The target is the eukaryotic protein 6542_t:CDS:1.

Target sequence: MSLYFRVKNRRTTIFVTSNPQDEIYSIHKVLSSIISKDPKHIRLYNGDNLLDAGQTVESAGLTDEMVLGMTTFDEETDKWEELQIDKPEPADYEVSSYDEDNYGKGKAKA

Starting nanobody binder, numbered sequentially along the chain: QVQLQESGGGLVQAGGSLRLSCAASGSDESFDGMGWYRQAPGKQREFVAISYGDMKIYAGSVKGRFTISRDNAKNTVYLQMNSLEPEDTAVYYCNVLHGMEKYWGQGTQVTVSA

The predicted pose of the binder on its target:
């Protein structure tokens, strides 16, 4: 049974599917390849709780559709990035274009 | 020595679909991950999707439109690209991960016209 996560860092979102038996460290390894960081320089959070890379997805208590925070170690400043799961998108700026209420698929926008 | 052969790129109108494939050869070893990155003119290469073990990972910009799949018996990864937009125009590079090593294809051009 696959679980589906969003991994967020500031405005960046990476979507991950995994199985309950997958190790959390495997998520670190694939993310490290994507962002070109050492896996040990990636932290994953459920809310404010730092996830233990030695656990499985299931044993860490992760459930489908969870949003995980990600921070990385900044080697230039020798410090960990502060956790910031989601910055407000400028959604207010697009409210008028969002008023479409029965929009289908394709390129209906002119 | 690992060799990657990409195919399936081309020109398509917005809203259309393409299917990319990448076959890895030159090694009998299984790979940890196989996936895709892309680079548009004047931009840095960006992550698109990867199949890593049992996991499938997508960039936010393609989630819901692109689907990654893998045939381990053929060491081949596929990217089904639906609902293509002009912003998807880029050279798409196959990426293969084995331990700490990354291998890259030569790229296949995808062009999405308005």
């Amino acid at each position: 049974m696959s679980l589906y996560f969003r991994v967020k860092n500031r405005r960046t979102t990476i979507f991950v599917t995994s199985n309950p038996q997958d190790e959390i460290y495997s998520i670190h390894k694939v993310l490290s390849s994507i962002i070109s960081k050492d896996p040990k320089h990636i932290r994953l959070y459920n809310g404010d709780n730092l996830l233990d890379a030695g656990q499985t997805v299931e044993s860490a208590g992760l459930t489908d559709e969870m949003v995980l925070g990600m921070t990385t170690f900044d080697e230039e400043t020798d410090k960990w990035e502060e956790l910031q799961i989601d910055k407000p998108e400028p959604a207010d700026y697009e409210v008028s274009s969002y008023d479409e209420d029965n929009y289908g698929k394709g390129k209906a926008k002119a | 020595q690992v060799q990657l052969q990409e195919s399936g790129g081309g020109l398509v109108q917005a809203g259309g679909s393409l299917r990319l494939s990448c076959a890895a050869s030159g090694s009998d070893e299984s790979f940890d991950g196989m996936g895709w990155y892309r680079q548009a003119p004047g931009k840095q290469r960006e992550f698109v999707a990867i199949s890593y073990g049992d996991m499938k990972i997508y960039a936010g910009s393609v989630k819901g439109r692109f689907t990654i799949s893998r045939d381990n018996a053929k060491n081949t990864v596929y990217l089904q690209m639906n609902s293509l937009e002009p912003e998807d125009t880029a050279v798409y590079y196959c990426n293969v991960l084995h331990g700490m090593e990354k291998y890259w294809g030569q790229g296949t051009q995808v062009t999405v016209s308005a």

All structures and binding effects described here come from computed predictions rather than from measurements.

## Candidate 1: Met55Leu

We begin in the binder's CDR2 loop, where Met55 lies against the target's Thr17, Ser18, Ser26, Ile27 and Val30. The Met55Leu variant is predicted to engage the target less strongly than the parent sequence, our best design so far, and is set aside. It yields no reliable bound structure. Leucine is hydrophobic too, but shorter and branched, so it may fit less easily with the loop as it stands.

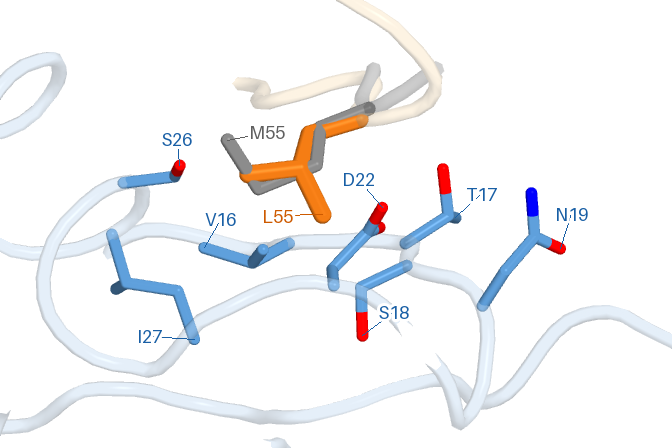
Met55Leu, overlaid on the parent's pose near target Thr17, Ser18, Ser26 and Ile27, with the old side chain gray, the new one orange and target residues blue. Each close-up shows one of several predicted models, with close polar atoms joined by dashes; only those that persist from model to model count as bonds in the text.

## Candidate 2: Met55His and Lys56Gln

This candidate changes Met55 together with its binder neighbor Lys56, whose backbone hydrogen bonds to target Thr17. Per the model, the pair probably lowers affinity sharply, and the parent sequence stays. The complex is too uncertain for us to read contacts, and with two mutations at once we cannot yet assign the loss to either.

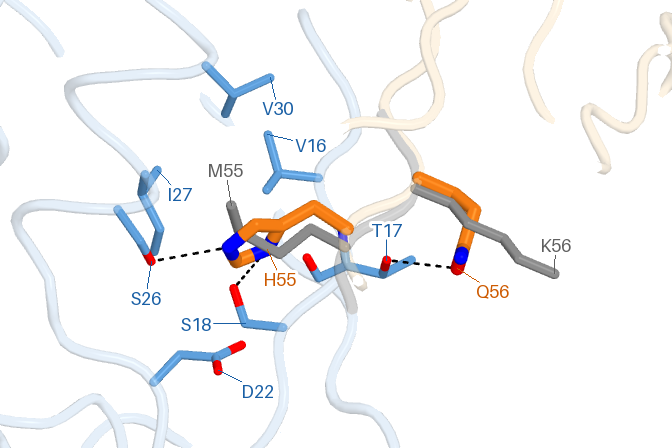
Met55His and Lys56Gln, with target Thr17, Ser18, Ser26, Ile27 and Val30.

## Candidate 3: Met55His

Now Met55His is tested alone, again replacing the side chain that reaches target Ile27 and Val30. For predicted binding, it is strongly detrimental, and it is dropped. Once more no dependable pose emerges. Histidine is therefore enough to cause a large loss without Lys56Gln, perhaps because a rigid, polar ring suits this partly hydrophobic site poorly.

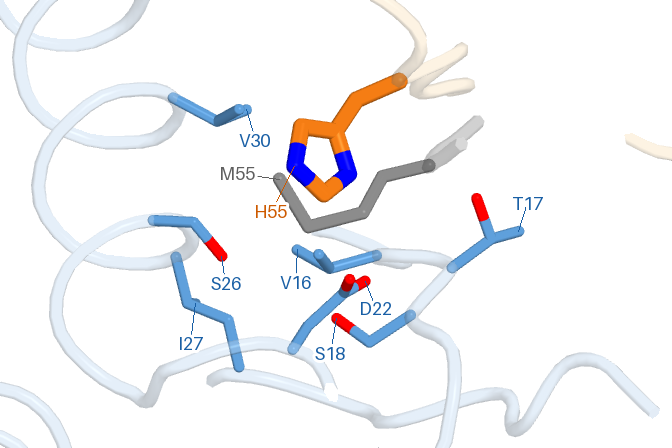
Met55His, with target Thr17, Ser18, Ser26, Ile27 and Val30.

## Candidate 4: Leu97Trp

In the binder's CDR3, Leu97 rests on Ser33 of a target helix. Benchmarked against the parent sequence, Leu97Trp ranks far lower for predicted binding and is discarded. The variant cannot be placed on the target with confidence. One plausible reading is that the broad indole ring cannot sit where leucine does.

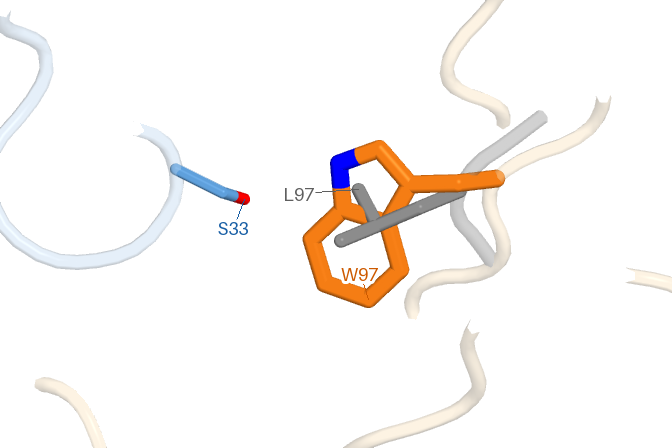
Leu97Trp, overlaid on the parent's pose beside target Ser33.

## Candidate 5: Tyr58Trp

Binder Tyr58, in CDR2, makes a backbone-to-backbone hydrogen bond with Phe15 in a target strand. The predicted effect of Tyr58Trp on binding is positive, and this variant becomes the parent sequence.

Trp58 keeps the backbone bond and adds packing against target Tyr4, Phe15 and Thr17, while binder Lys63 loses touch with Tyr4. Backbone pairing does not require a particular side chain, so the likely gain is from the larger ring covering the face of the target's strands.

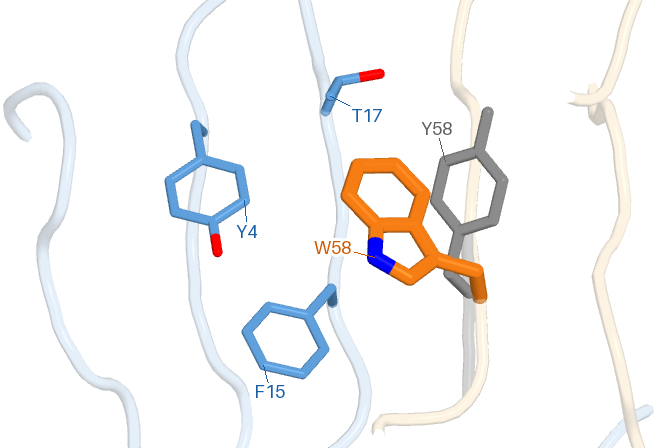
Tyr58Trp, with target Tyr4, Phe15 and Thr17.

## Candidate 6: Ile57Val

Next door, binder Ile57 sits between Val16 on the target's strand and Val30 on its helix. The Ile57Val variant is predicted to engage the target more strongly than the parent sequence, so it is carried forward along with Trp58.

Val57 touches the same target valines, and binder Trp58 gives up its contact with Tyr4. These contacts do not explain the gain. Valine may simply fit more comfortably, while keeping the beta-branched shape that suits a strand.

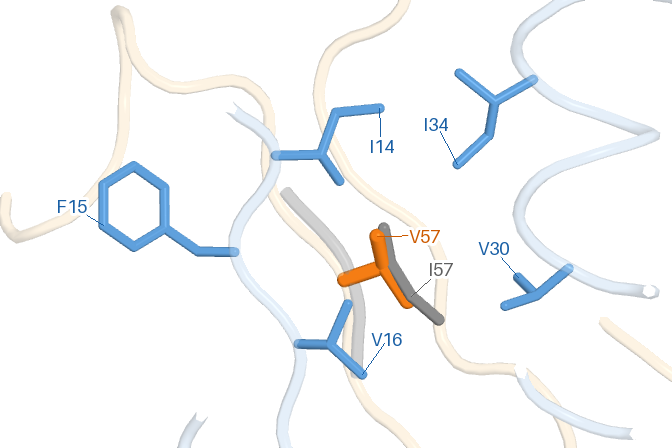
Ile57Val, with the old binder overlaid on the new pose near target Val16 and Val30.

## Candidate 7: Tyr52Ser and Leu97Ser

Both mutated binder residues face the target helix: Tyr52 in CDR2 covers Lys29 and Val30, and Leu97 meets Ser33. Per the model, Tyr52Ser with Leu97Ser probably lowers affinity a great deal, and neither is kept.

Ser52 only grazes Val30 and Ser97 has no stable contact, although binder Trp58 regains target Tyr4. Small polar side chains probably leave the helix uncovered, but we cannot divide the loss between them.

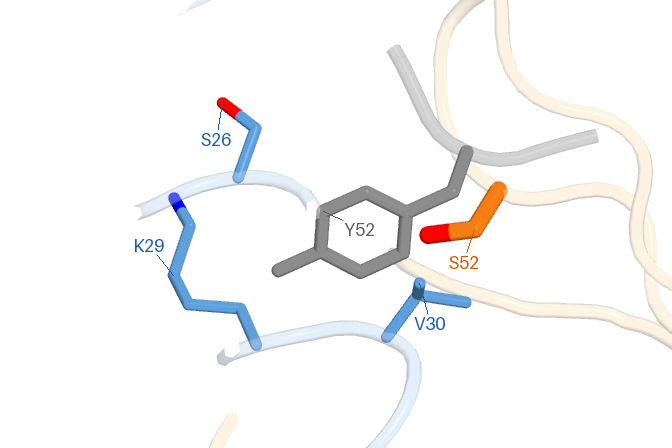
Tyr52Ser, with target Ser26, Lys29 and Val30.

## Candidate 8: Val57Ile and Lys102Thr

Binder Val57, against target Val16 and Val30, returns to isoleucine. Meanwhile Lys102 in CDR3, which lies on target Ser33 and hydrogen bonds to its backbone, becomes threonine. For predicted binding, this combination is strongly detrimental, leaving the parent sequence unchanged.

Ile57 keeps its partners, but Thr102 makes no lasting contact and binder Met55 slips off Val30. Threonine is probably too short to reach Ser33. Since isoleucine has already ranked below valine at 57, however, both mutations may contribute.

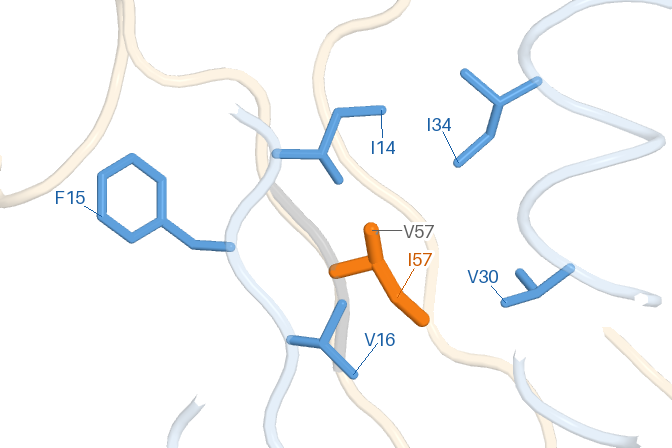
Val57Ile, with target Ile14, Val16, Val30 and Ile34.

## Candidate 9: Val57Tyr

Here an aromatic ring replaces binder Val57 between target Val16 and Val30. Benchmarked against the parent sequence, Val57Tyr ranks lower for predicted binding, and valine stays.

Tyr57 actually touches more of the target, adding Ile14, Ile27 and Ile34. Binder Met55 trades target Val30 for Asp22, and Trp58 reaches Tyr4. Note that more contact need not mean a better fit: the ring may crowd its neighbors or bury a hydroxyl among hydrophobic side chains.

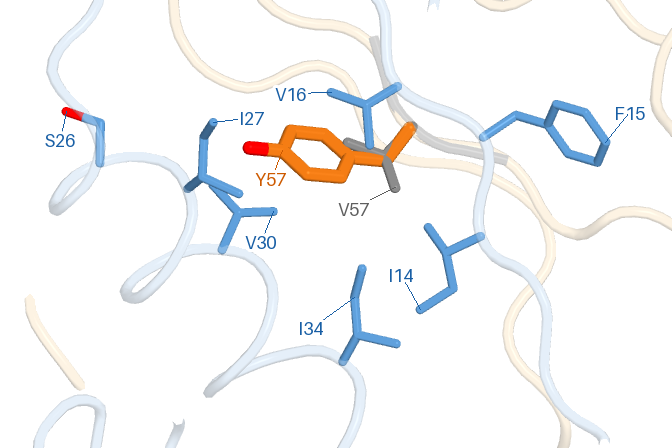
Val57Tyr, with target Ile14, Val16, Ile27, Val30 and Ile34.

## Candidate 10: Ile50Tyr and Leu97Ile

Binder Ile50, in CDR2, only brushes target Val30 and Ile34, while Leu97 sits against Ser33. The predicted effect of Ile50Tyr with Leu97Ile on binding is strongly negative, so both are dropped.

Tyr50 skims Val30 alone, and Ile97 hardly reaches Ser33. The ring gains no useful packing, and isoleucine's earlier branch point may hold it away from the helix. Either could account for the loss.

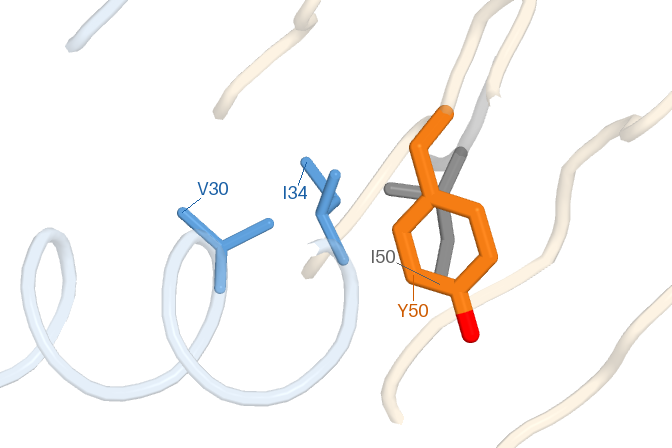
Ile50Tyr, with target Val30 and Ile34.

## Candidate 11: Ala59Gly

At the end of CDR2, binder Ala59 makes only glancing contact with target Thr13 and Phe15. The Ala59Gly variant is predicted to engage the target about as strongly as the parent sequence, which we retain. The pose shifts, but Gly59 brushes the same residues. The alanine methyl group apparently contributes little.

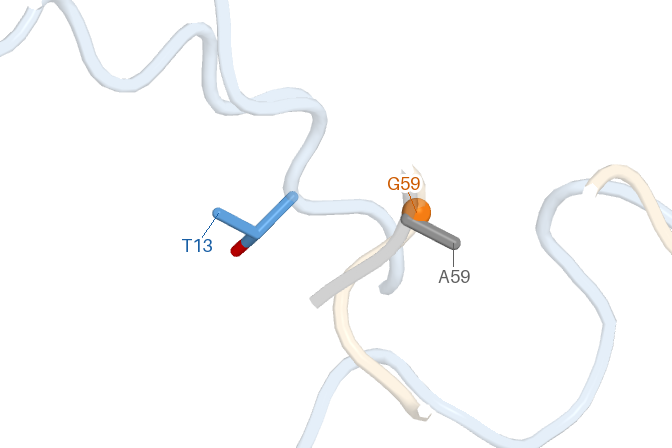
Ala59Gly, with the old binder overlaid on the new pose near target Thr13.

## Candidate 12: Trp58Asn

Binder Trp58 currently covers target Phe15 and Thr17 and pairs with the backbone of Phe15. Per the model, Trp58Asn probably lowers affinity greatly, so tryptophan remains.

Asn58 preserves the backbone bond but loses the packing, and a hydrogen bond from the backbone of binder Lys56 to Thr17 also disappears. This suggests that the large ring both buries surface and steadies the neighboring strand pairing.

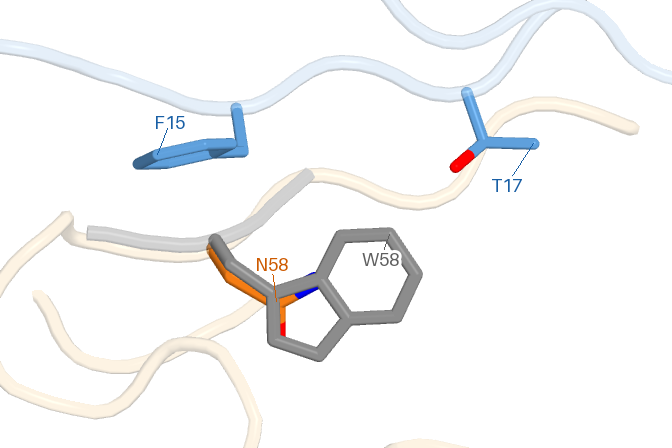
Trp58Asn, with target Phe15 and Thr17.

## Candidate 13: Leu97Tyr

We return to binder Leu97 and its contact with target Ser33. For predicted binding, Leu97Tyr is strongly detrimental and is not adopted. Tyr97 still lies against Ser33, so the contacts alone do not account for the drop. Taken with Leu97Trp, the result suggests that aromatic rings fit poorly here.

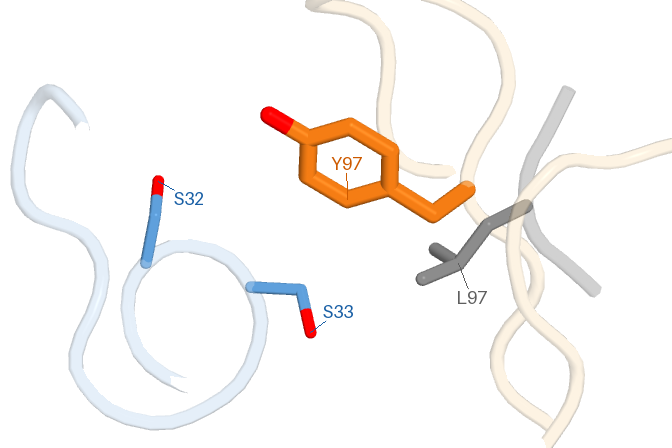
Leu97Tyr, with target Ser32 and Ser33.

## Candidate 14: Met55Pro

Proline now replaces binder Met55, which spans from target Thr17 and Ser18 to Ser26, Ile27 and Val30. Benchmarked against the parent sequence, Met55Pro ranks far lower for predicted binding and is set aside. No trustworthy complex is obtained. Proline has little reach and restricts the backbone, so it may distort the loop just before the strand pairing begins.

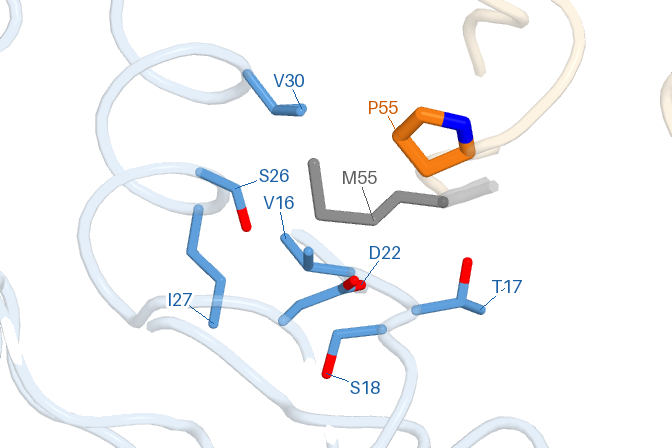
Met55Pro, with target Thr17, Ser18, Ser26, Ile27 and Val30.

## Candidate 15: Asp54Arg and Trp58Ile

Binder Asp54, in CDR2, touches and hydrogen bonds to target Asn19, but lies near the like-charged Asp22. Binder Trp58 covers target Phe15 and Thr17. The predicted effect of Asp54Arg with Trp58Ile on binding is strongly negative, and the parent sequence stands.

Arg54 forms a salt bridge with Asp22 and still touches Asn19, without the hydrogen bond. Ile58 retains its contacts with Phe15 but loses Thr17, and binder Lys56 loses a backbone hydrogen bond to Thr17. The resemblance to Trp58Asn suggests that removing the ring is costly, though arginine's own effect remains unknown.

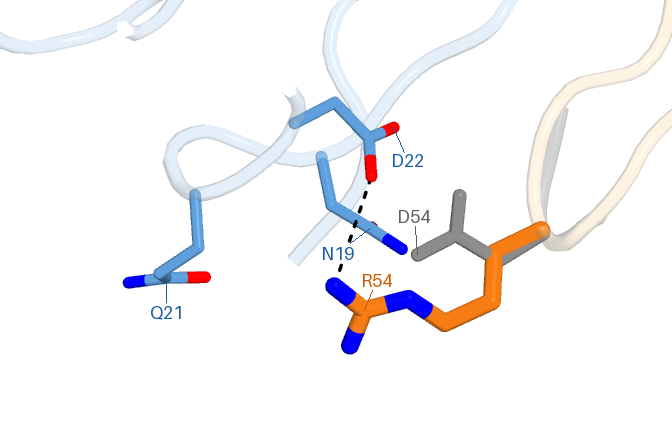
Asp54Arg, with target Asn19, Gln21 and Asp22.

## Candidate 16: Asp54Ser and Met55Leu

This candidate changes binder Asp54, bonded to target Asn19 and close to Asp22, along with Met55, which bridges the target's strand and helix. The Asp54Ser and Met55Leu variant is predicted to engage the target more strongly than the parent sequence, and replaces it.

Ser54 hydrogen bonds to Asp22, Leu55 nestles against Ser18, Asp22, Ser26 and Ile27, and binder Trp58 regains target Tyr4. Removing charge repulsion may let the loop settle in a way that suits leucine. Recall that Met55Leu alone ranked lower in the starting sequence, so context matters. Serine is never tested alone, and positions 57 and 58 have changed since then, so the credit belongs to the pair in this background.

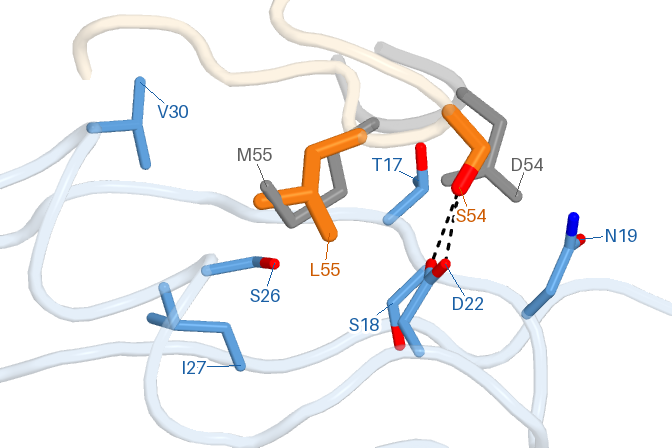
Asp54Ser and Met55Leu, with target Ser18, Asn19, Asp22, Ser26 and Ile27.

## What the target wants from a binder

The best design overall carries Asp54Ser, Met55Leu, Ile57Val and Tyr58Trp. It is predicted to bind far better than the starting nanobody, with a confidently modelled interface.

Final sequence: QVQLQESGGGLVQAGGSLRLSCAASGSDESFDGMGWYRQAPGKQREFVAISYGSLKVWAGSVKGRFTISRDNAKNTVYLQMNSLEPEDTAVYYCNVLHGMEKYWGQGTQVTVSA

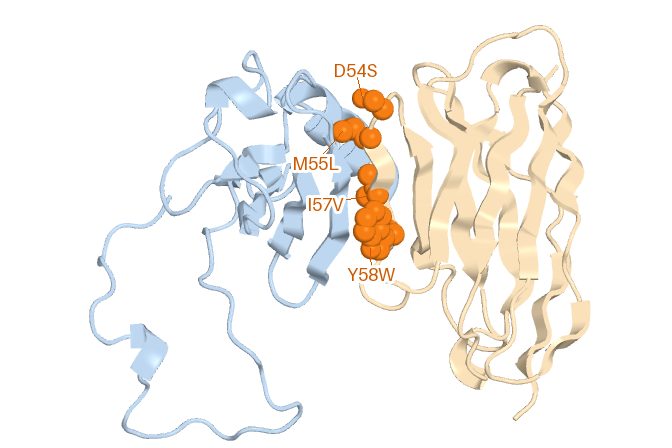
The final complex, with the target pale blue, the binder pale orange and side chains that differ from the start as orange spheres.

The predictions favor a CDR2 that pairs with the target's strand, through the backbones of binder Lys56 and Trp58 at target Thr17 and Phe15. They favor a large aromatic side chain at 58, covering target Tyr4, Phe15 and Thr17, and a compact hydrophobic one at 57, between Val16 and Val30. Near target Asp22, the preferred combination is a small, neutral hydrogen-bonding residue at 54 with leucine at 55.

Along the target helix, the best design keeps binder Tyr52 on Lys29 and Val30, framework Phe47 on Ile34, and Leu97 and Lys102 on Ser33. Support for Tyr52 and Lys102 comes only from paired mutations, and Phe47 is untested.

The predictions argue against histidine or proline at binder position 55, larger side chains at 57, losing the ring at 58, and aromatic rings at 97. Throughout, they favor a side chain that fits its site over one that merely adds contacts.